Engineer: The target is an ArsR family transcriptional regulator from Burkholderiaceae.

Target sequence: MDYTPGISHLASLLADPGRAAMLWALMDGSARPAGELALIAGLSASSTSGHLARLSEGGLLVAETRGRNRYYRLAAPEIGVAIEALASASLASQPPRLRAVPVSRTAPPALRQARLL

Starting binder: SERERRNQSLRKLKVQIILEAPGTPEGDEAIALIDRAYETGDPDRFREATEAGERALEAARRQ

Predicted starting complex, target first:
Amino acid sequence: MDYTPGISHLASLLADPGRAAMLWALMDGSARPAGELALIAGLSASSTSGHLARLSEGGLLVAETRGRNRYYRLAAPEIGVAIEALASASLASQPPRLRAVPVSRTAPPALRQARLL
Amino acid sequence: SERERRNQSLRKLKVQIILEAPGTPEGDEAIALIDRAYETGDPDRFREATEAGERALEAARRQ
């Protein structure tokens, strides 16, 4: 069958800016509720729920229940290692700083925009 | 373990620096300190790397 479904599937899960922001938030090993992850990603509750379901079904997150709340954490520390490696690779592939003057912006955090991932 | 938790915190911070402060002197310094802190697991190196990362992010935000 397909020799690369795991890599391709993993890449598709990481490609969305909202999913990337949520994964970044969990890299410290914390467990966080969906409401907090929605705020971090700048998404509605319904969009966040859909993304969390996709990430969990894809094996990147596990859910745990504490009382009446569901919390999410990375399924394995290797996922955080992979995200770090991708970020490092993106930095190494960029040319030296060639910008004449940095431009001040009011844009959201780069992970929420996924500009460099 | 506390060492694993510190490493996970540094990894999160390193990614943020790469995304928000790429190619800056402060960002490059912080990344080097984070990489060394991974190697030793030393709480003093963890604190040093964390502080350097926070300075790099503050510097990037003022630009």
């Amino acid at each position: 069958m397909d020799y690369t479904p795991g890599i391709s599937h993993l890449a598709s899960l990481l490609a969305d800016p909202g999913r990337a922001a949520m994964l970044w938030a969990l890299m410290d090993g914390s467990a966080r509720p969906a409401g907090e992850l929605a705020l971090i990603a700048g998404l509605s509750a319904s969009s966040t729920s859909g993304h969390l379901a996709r990430l969990s079904e894809g094996g990147l997150l596990v859910a745990e229940t504490r009382g009446r709340n569901r919390y999410y954490r990375l399924a394995a520390p290797e996922i955080g290692v992979a995200i770090e490696a991708l970020a490092s690779a993106s930095l190494a592939s960029q040319p030296p700083r060639l910008r004449a003057v940095p431009v001040s912006r009011t844009a959201p955090p780069a992970l929420r925009q996924a500009r460099l991932l | 373990s506390e060492r694993e938790r510190r490493n996970q915190s540094l990894r999160k911070l390193k990614v943020q620096i790469i995304l928000e402060a790429p190619g800056t002197p402060e960002g490059d310094e912080a990344i080097a300190l984070i990489d060394r802190a991974y190697e030793t697991g030393d709480p003093d190196r963890f604190r040093e790397a964390t502080e350097a990362g926070e300075r790099a992010l503050e510097a990037a935000r003022r630009q």

Analyst: All structures and changes in binding here are predictions, not measurements.

Engineer: The first variant carries the binder mutations S9A, L19M and R62Q. In helix 1, S9 grazes target D28 and L19 rests against target L111 and L116, while R62 in helix 3 has no lasting contact. Hypothetically, would these make binding worse or better?

Analyst: Better, by prediction, so all three carry forward. The pose shifts, A9 still grazes D28, and Q62 stays clear. M19 keeps L111 and trades L116 for target W24. Flexible methionine may fit well against that aromatic ring, but no mutation can be credited alone.

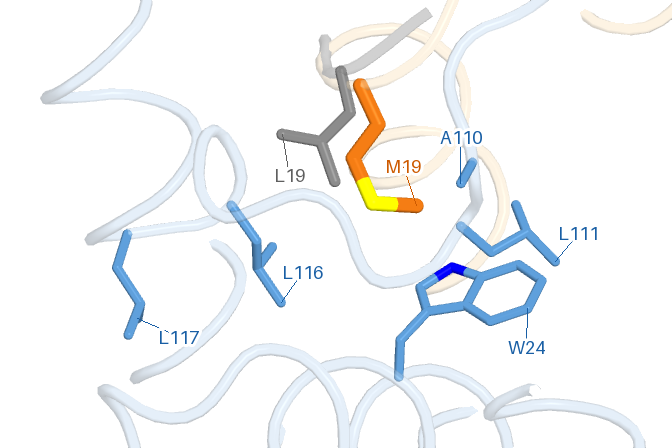
L19M near target W24, L111 and L116, with the old side chain gray, the new one orange and target residues blue. Each close-up shows one of several predicted models, with close polar atoms joined by dashes; a bond that most other predictions lack is treated as absent in the text.

Engineer: Now Q8L, E26Q and Q63R on the best design so far. Q8 lies against target D28, E26 in helix 2 makes no stable contact, and the terminal Q63 brushes target R105. Which way does predicted affinity shift?

Analyst: Sharply downward, with no reliable placement of the binder. Leucine may be a poor neighbor for charged D28, and R63 could repel R105, but these effects can't be separated here.

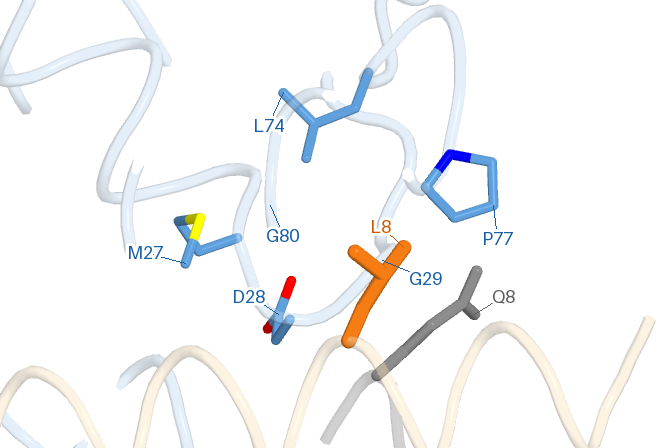
Q8L near target M27, D28 and G29.

Engineer: What consequence do K14R, E20D and Q63N have? In helix 1, K14 forms a salt bridge with target E84 and E20 just reaches target L111. Q63 brushes target R105.

Analyst: Predicted binding becomes much weaker, and the pose is uncertain. All three mutations preserve charge, so side-chain length or shape may matter at one or more of these sites.

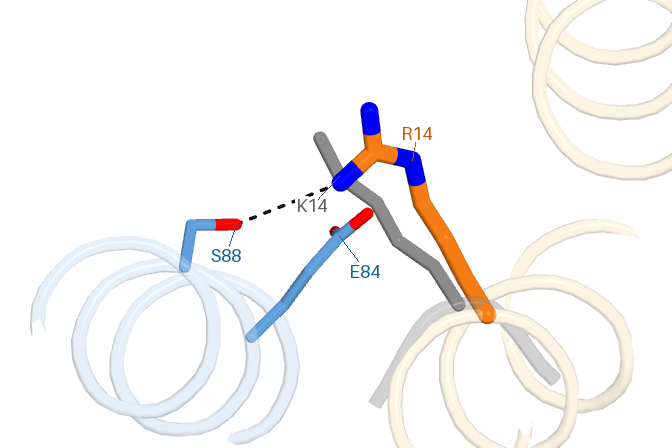
K14R near target E84 and S88.

Engineer: I18, in helix 1, sits against target A87 and L91. Is the I18Q variant going to bind worse?

Analyst: Yes, far worse in the prediction, with no dependable pose. A87 and L91 form a nonpolar patch on a target helix. Isoleucine can cover it, whereas glutamine probably brings an amide to a place with little to hydrogen-bond to.

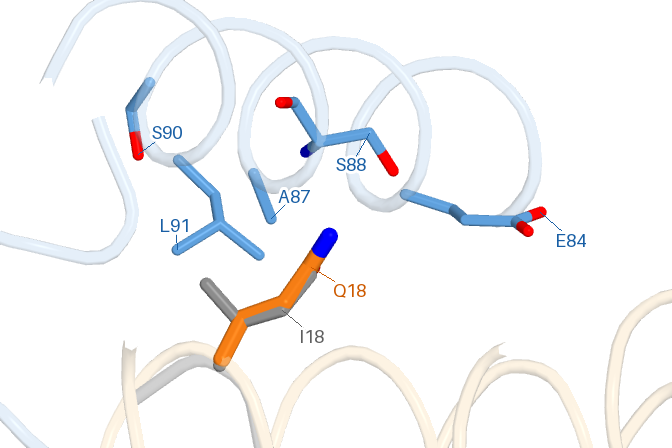
I18Q near target A87, S90 and L91, with the variant laid onto the earlier design's pose.

Engineer: R61, near the end of helix 3, has no persistent target contact. Would R61H make the binder worse or better?

Analyst: Neither, as modelled. The pose moves, but H61 also stays off the target, which may explain the tolerance. The best design so far keeps R61.

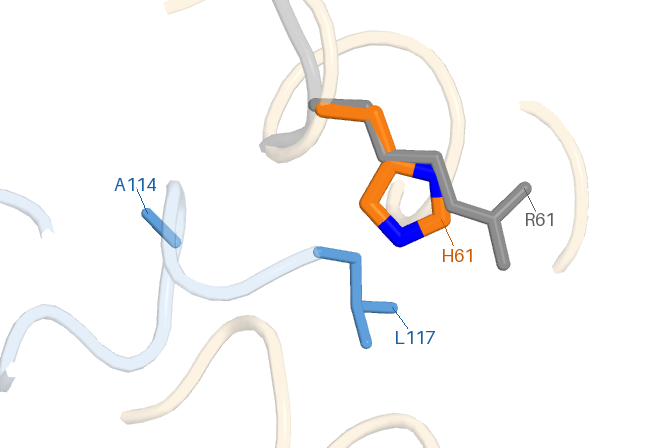
R61H with target A114 and L117, the old binder laid onto the new pose.

Engineer: Predict the direction for Q16E, M19L and T24S. Q16 in helix 1 leans on target W24, M19 touches target W24 and L111, and the binder's loop residue T24 has no regular contact.

Analyst: Downward; affinity likely drops a long way. In the shifted pose E16 still meets W24, but neither L19 nor S24 holds a contact. Binder K12 also loses its hydrogen bond to the backbone of target A25. A looser hold around W24 is a plausible cause, though I can't assign it to one mutation.

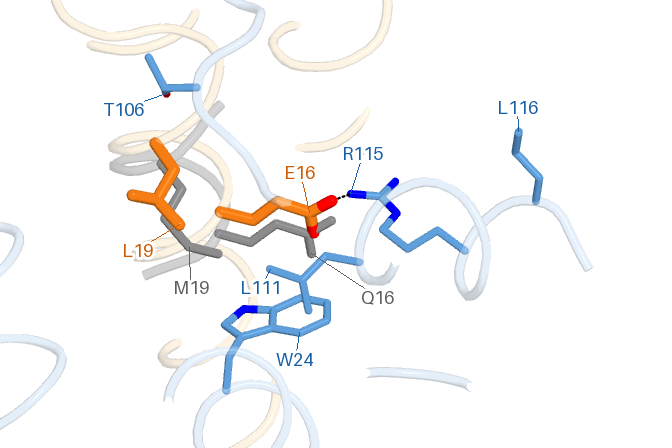
Q16E and M19L near target W24, L111 and L116.

Engineer: What does Q8L do by itself? Again, Q8 lies against target D28.

Analyst: Computed binding becomes much weaker, and the binder finds no convincing position. This mutation could therefore account for the earlier loss with E26Q and Q63R. Glutamine's polar amide probably suits the carboxylate on that target loop, while leucine would shield it from water and offer nothing in return.

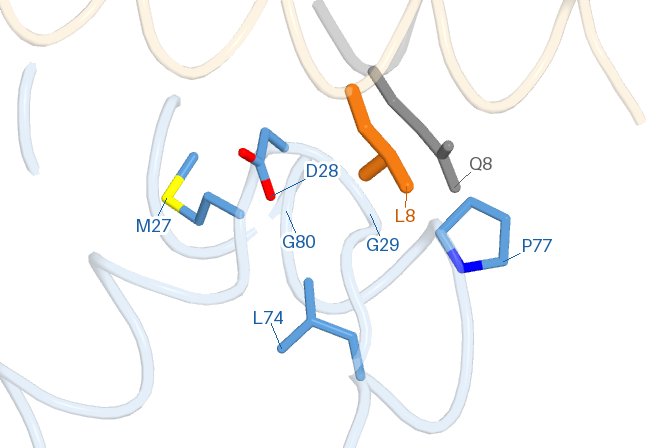
Q8L near target D28 and the neighboring M27 and G29.

Engineer: Is a variant with M19L, E20L and E26K going to bind worse? M19 touches target W24 and L111, E20 skims L111, and E26 stays off the target.

Analyst: Yes, it is predicted to be much worse. The pose changes, L19 only skims W24, and L20 and K26 make no lasting contact. Both returns to leucine at 19 weaken the contact with W24, which hints that methionine fits better, but both come with other mutations.

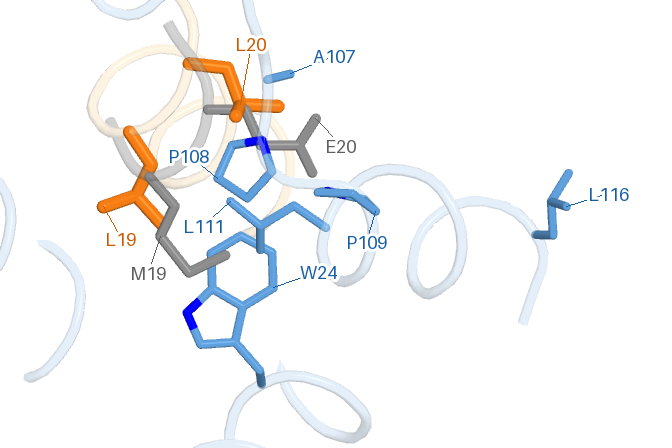
E20L and M19L near target W24, P109 and L111.

Engineer: Take K14R, R45D and A59I. K14 pairs with target E84, while R45 and A59 in helix 3 have no stable contacts. Worse or better, hypothetically?

Analyst: Far worse by prediction, and the pose can't be trusted. Both variants containing K14R fare badly, so arginine's broader head may fit poorly beside E84. That remains a suspicion, since neither isolates it.

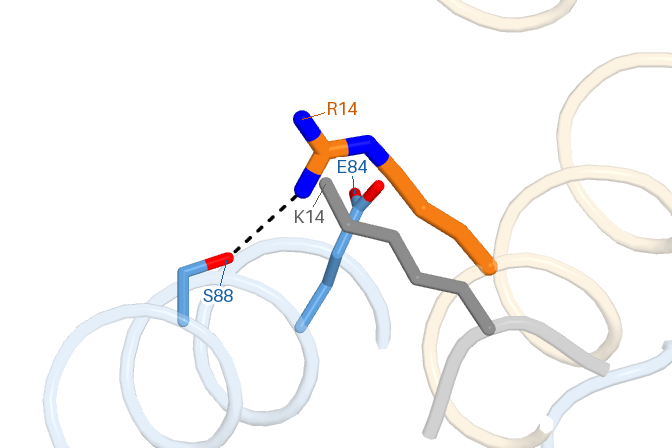
K14R beside target E84 and S88.

Engineer: E20 has only that glancing contact with target L111. In which direction does E20K shift affinity?

Analyst: Steeply downward in the prediction, leaving no well-defined pose. So light a contact doesn't explain it. Reversing the charge may matter, but the variants containing aspartate or leucine here also lose, albeit with other mutations, so charge may not be the whole story.

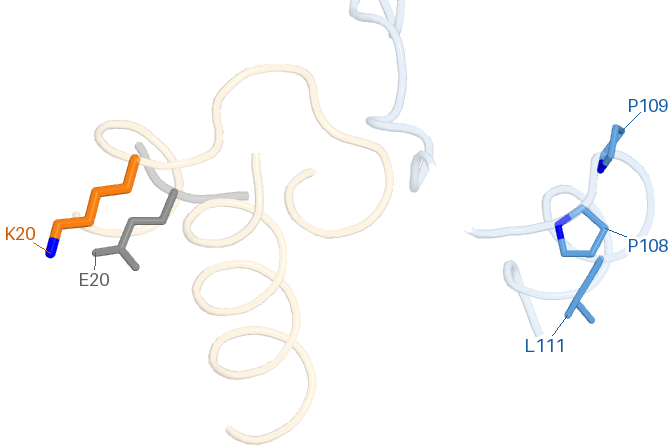
E20K near target P108, P109 and L111.

Engineer: G23, in the loop after helix 1, lightly touches target L91 and R99. What consequence does G23Y have?

Analyst: Essentially none for predicted binding, so G23 stays. The pose shifts, and Y23 lies against target L91, Q94 and R99, with hydrogen bonds to Q94 and the backbone of L91. Losing glycine's flexibility may offset those gains. Extra contacts need not improve a design.

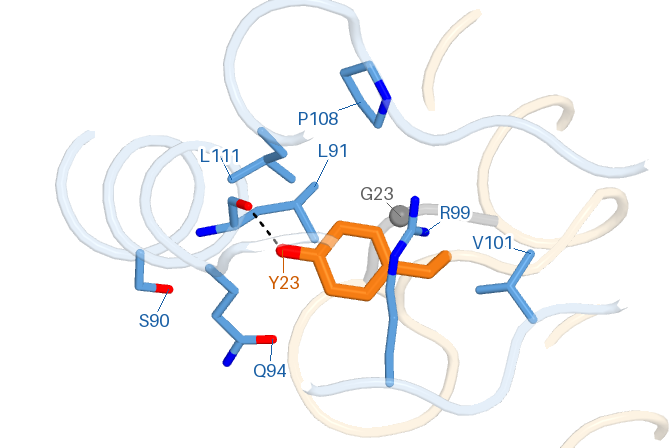
G23Y near target L91, Q94 and R99.

Engineer: Next come R11H, K12R and Q63Y. In helix 1, R11 lies across target M27, G80 and V81 and forms a salt bridge with target E84. K12 touches target W24, A25 and M27, hydrogen-bonds with W24 and A25 through backbone atoms, and pairs with target D28, despite target R32 nearby. Q63 brushes target R105. Will this variant bind worse?

Analyst: Yes, much worse as computed, with no credible pose. Histidine is shorter than arginine and mostly neutral, so it probably can't keep the bridge to E84. Arginine at 12 might crowd the lysine's site. Their separate effects are unknown.

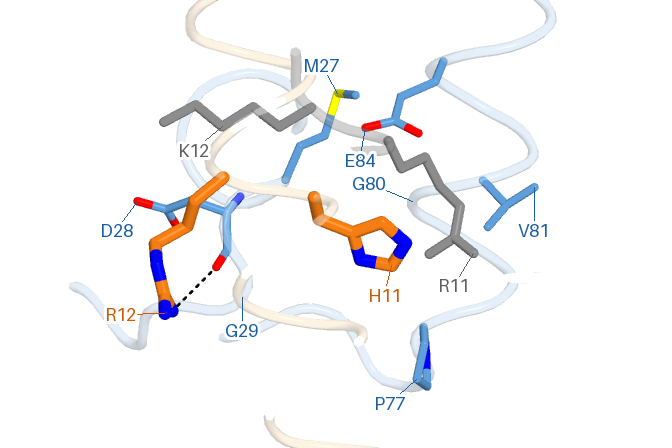
R11H and K12R near target M27, D28, V81 and E84.

Engineer: Would R11H, K14Y and I18M together make binding worse or better? R11 and K14 both form salt bridges with target E84, and I18 covers target A87 and L91.

Analyst: The prediction is far worse, and the binder's placement is unresolved. E84 would lose both positive partners while binder D35, with its like charge, remains close. That is a plausible cause, though the change of shape at 18 may contribute.

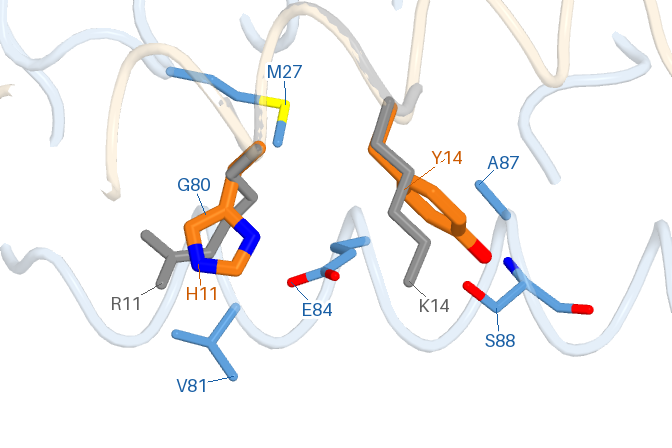
R11H and K14Y near target V81, E84 and A87, with the variant laid onto the earlier design's pose.

Engineer: Predict the direction for R45D alone. R45 in helix 3 has no lasting contact with the target.

Analyst: Upward; affinity likely rises, and D45 joins the best design so far. The pose shifts, but D45 makes no stable contact either, so contacts don't explain the gain. An effect on overall charge or on the binder's fold is possible. The earlier loss with K14R and A59I now seems more likely to involve those mutations.

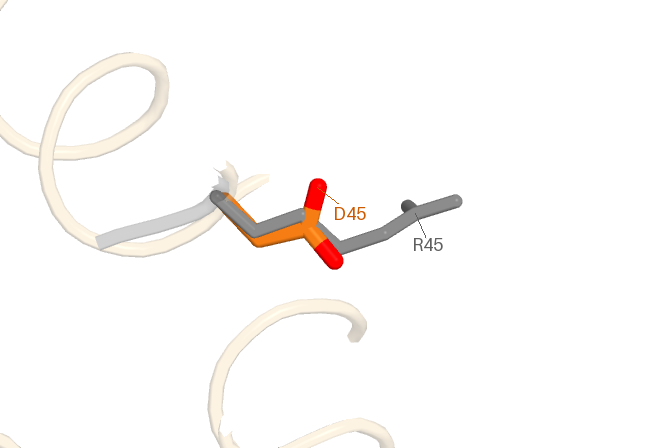
R45D, with no target residue close enough to be drawn.

Engineer: With D45 in place, what consequence does K14Y have? K14 still forms its salt bridge with target E84.

Analyst: Modelled binding becomes much weaker, and no reliable pose emerges. Tyrosine removes the charge and adds a rigid ring. Given the losses in the arginine variants too, this site may need lysine's slim, flexible shape as well as its charge.

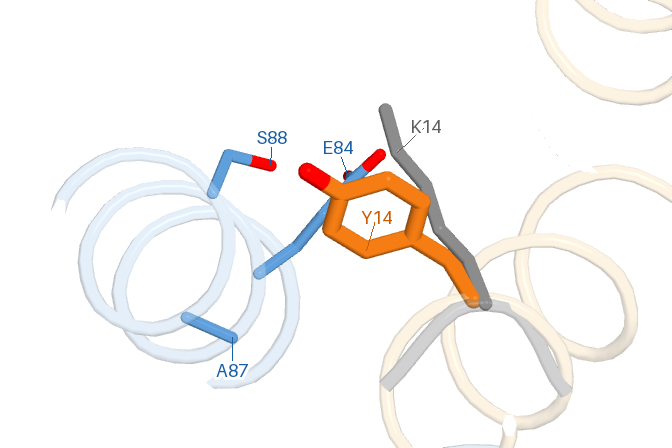
K14Y near target E84, A87 and S88, with the variant laid onto the earlier design's pose.

Engineer: L57, in helix 3, makes no persistent target contact. Is the L57I variant going to bind worse?

Analyst: No, it is predicted to bind better, and I57 is kept. It also stays off the target, so the contacts offer no explanation. A subtle change in packing within the binder is one guess.

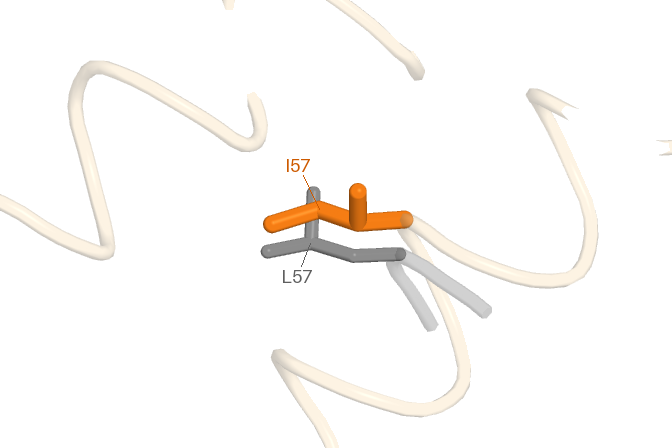
L57I, with no target residue within drawing range.

Engineer: Which design is best overall?

Analyst: The one carrying S9A, L19M, R45D, L57I and R62Q. It is predicted to bind far better than the starting binder, and its interface is modelled with confidence.

Final binder: SERERRNQALRKLKVQIIMEAPGTPEGDEAIALIDRAYETGDPDDFREATEAGERAIEAARQQ

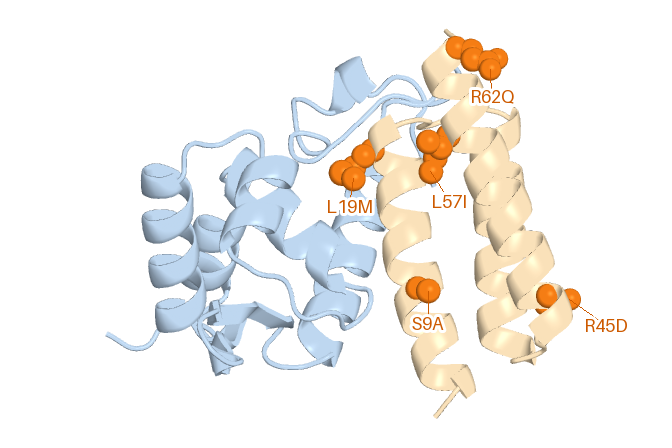
The whole final complex, with the target pale blue, the binder pale orange and side chains that differ from the start as orange spheres.

Engineer: What does this target want from a binder?

Analyst: The predictions favor an interface carried by helix 1, with a nonpolar middle and polar flanks. Binder V15 lies against target W24, M27 and A87, I18 covers A87 and L91, and Q16 and M19 meet W24. Target E84 takes salt bridges from binder R11 and K14 and a hydrogen bond from Y38 in helix 2. Target D28 pairs with binder K12 and has polar Q8 alongside. V15 and Y38 are never varied, so their roles rest on the structures alone.

The clearest things to avoid are leucine at 8, tyrosine at 14, glutamine at 18 and lysine at 20, each very costly on its own in the predictions. The case for keeping R11, K12 and M19 is less direct, since they change only in combinations. Tyrosine at 23 adds contacts without a predicted gain, while D45 and I57 are favored in helix 3 for reasons the contacts don't reveal.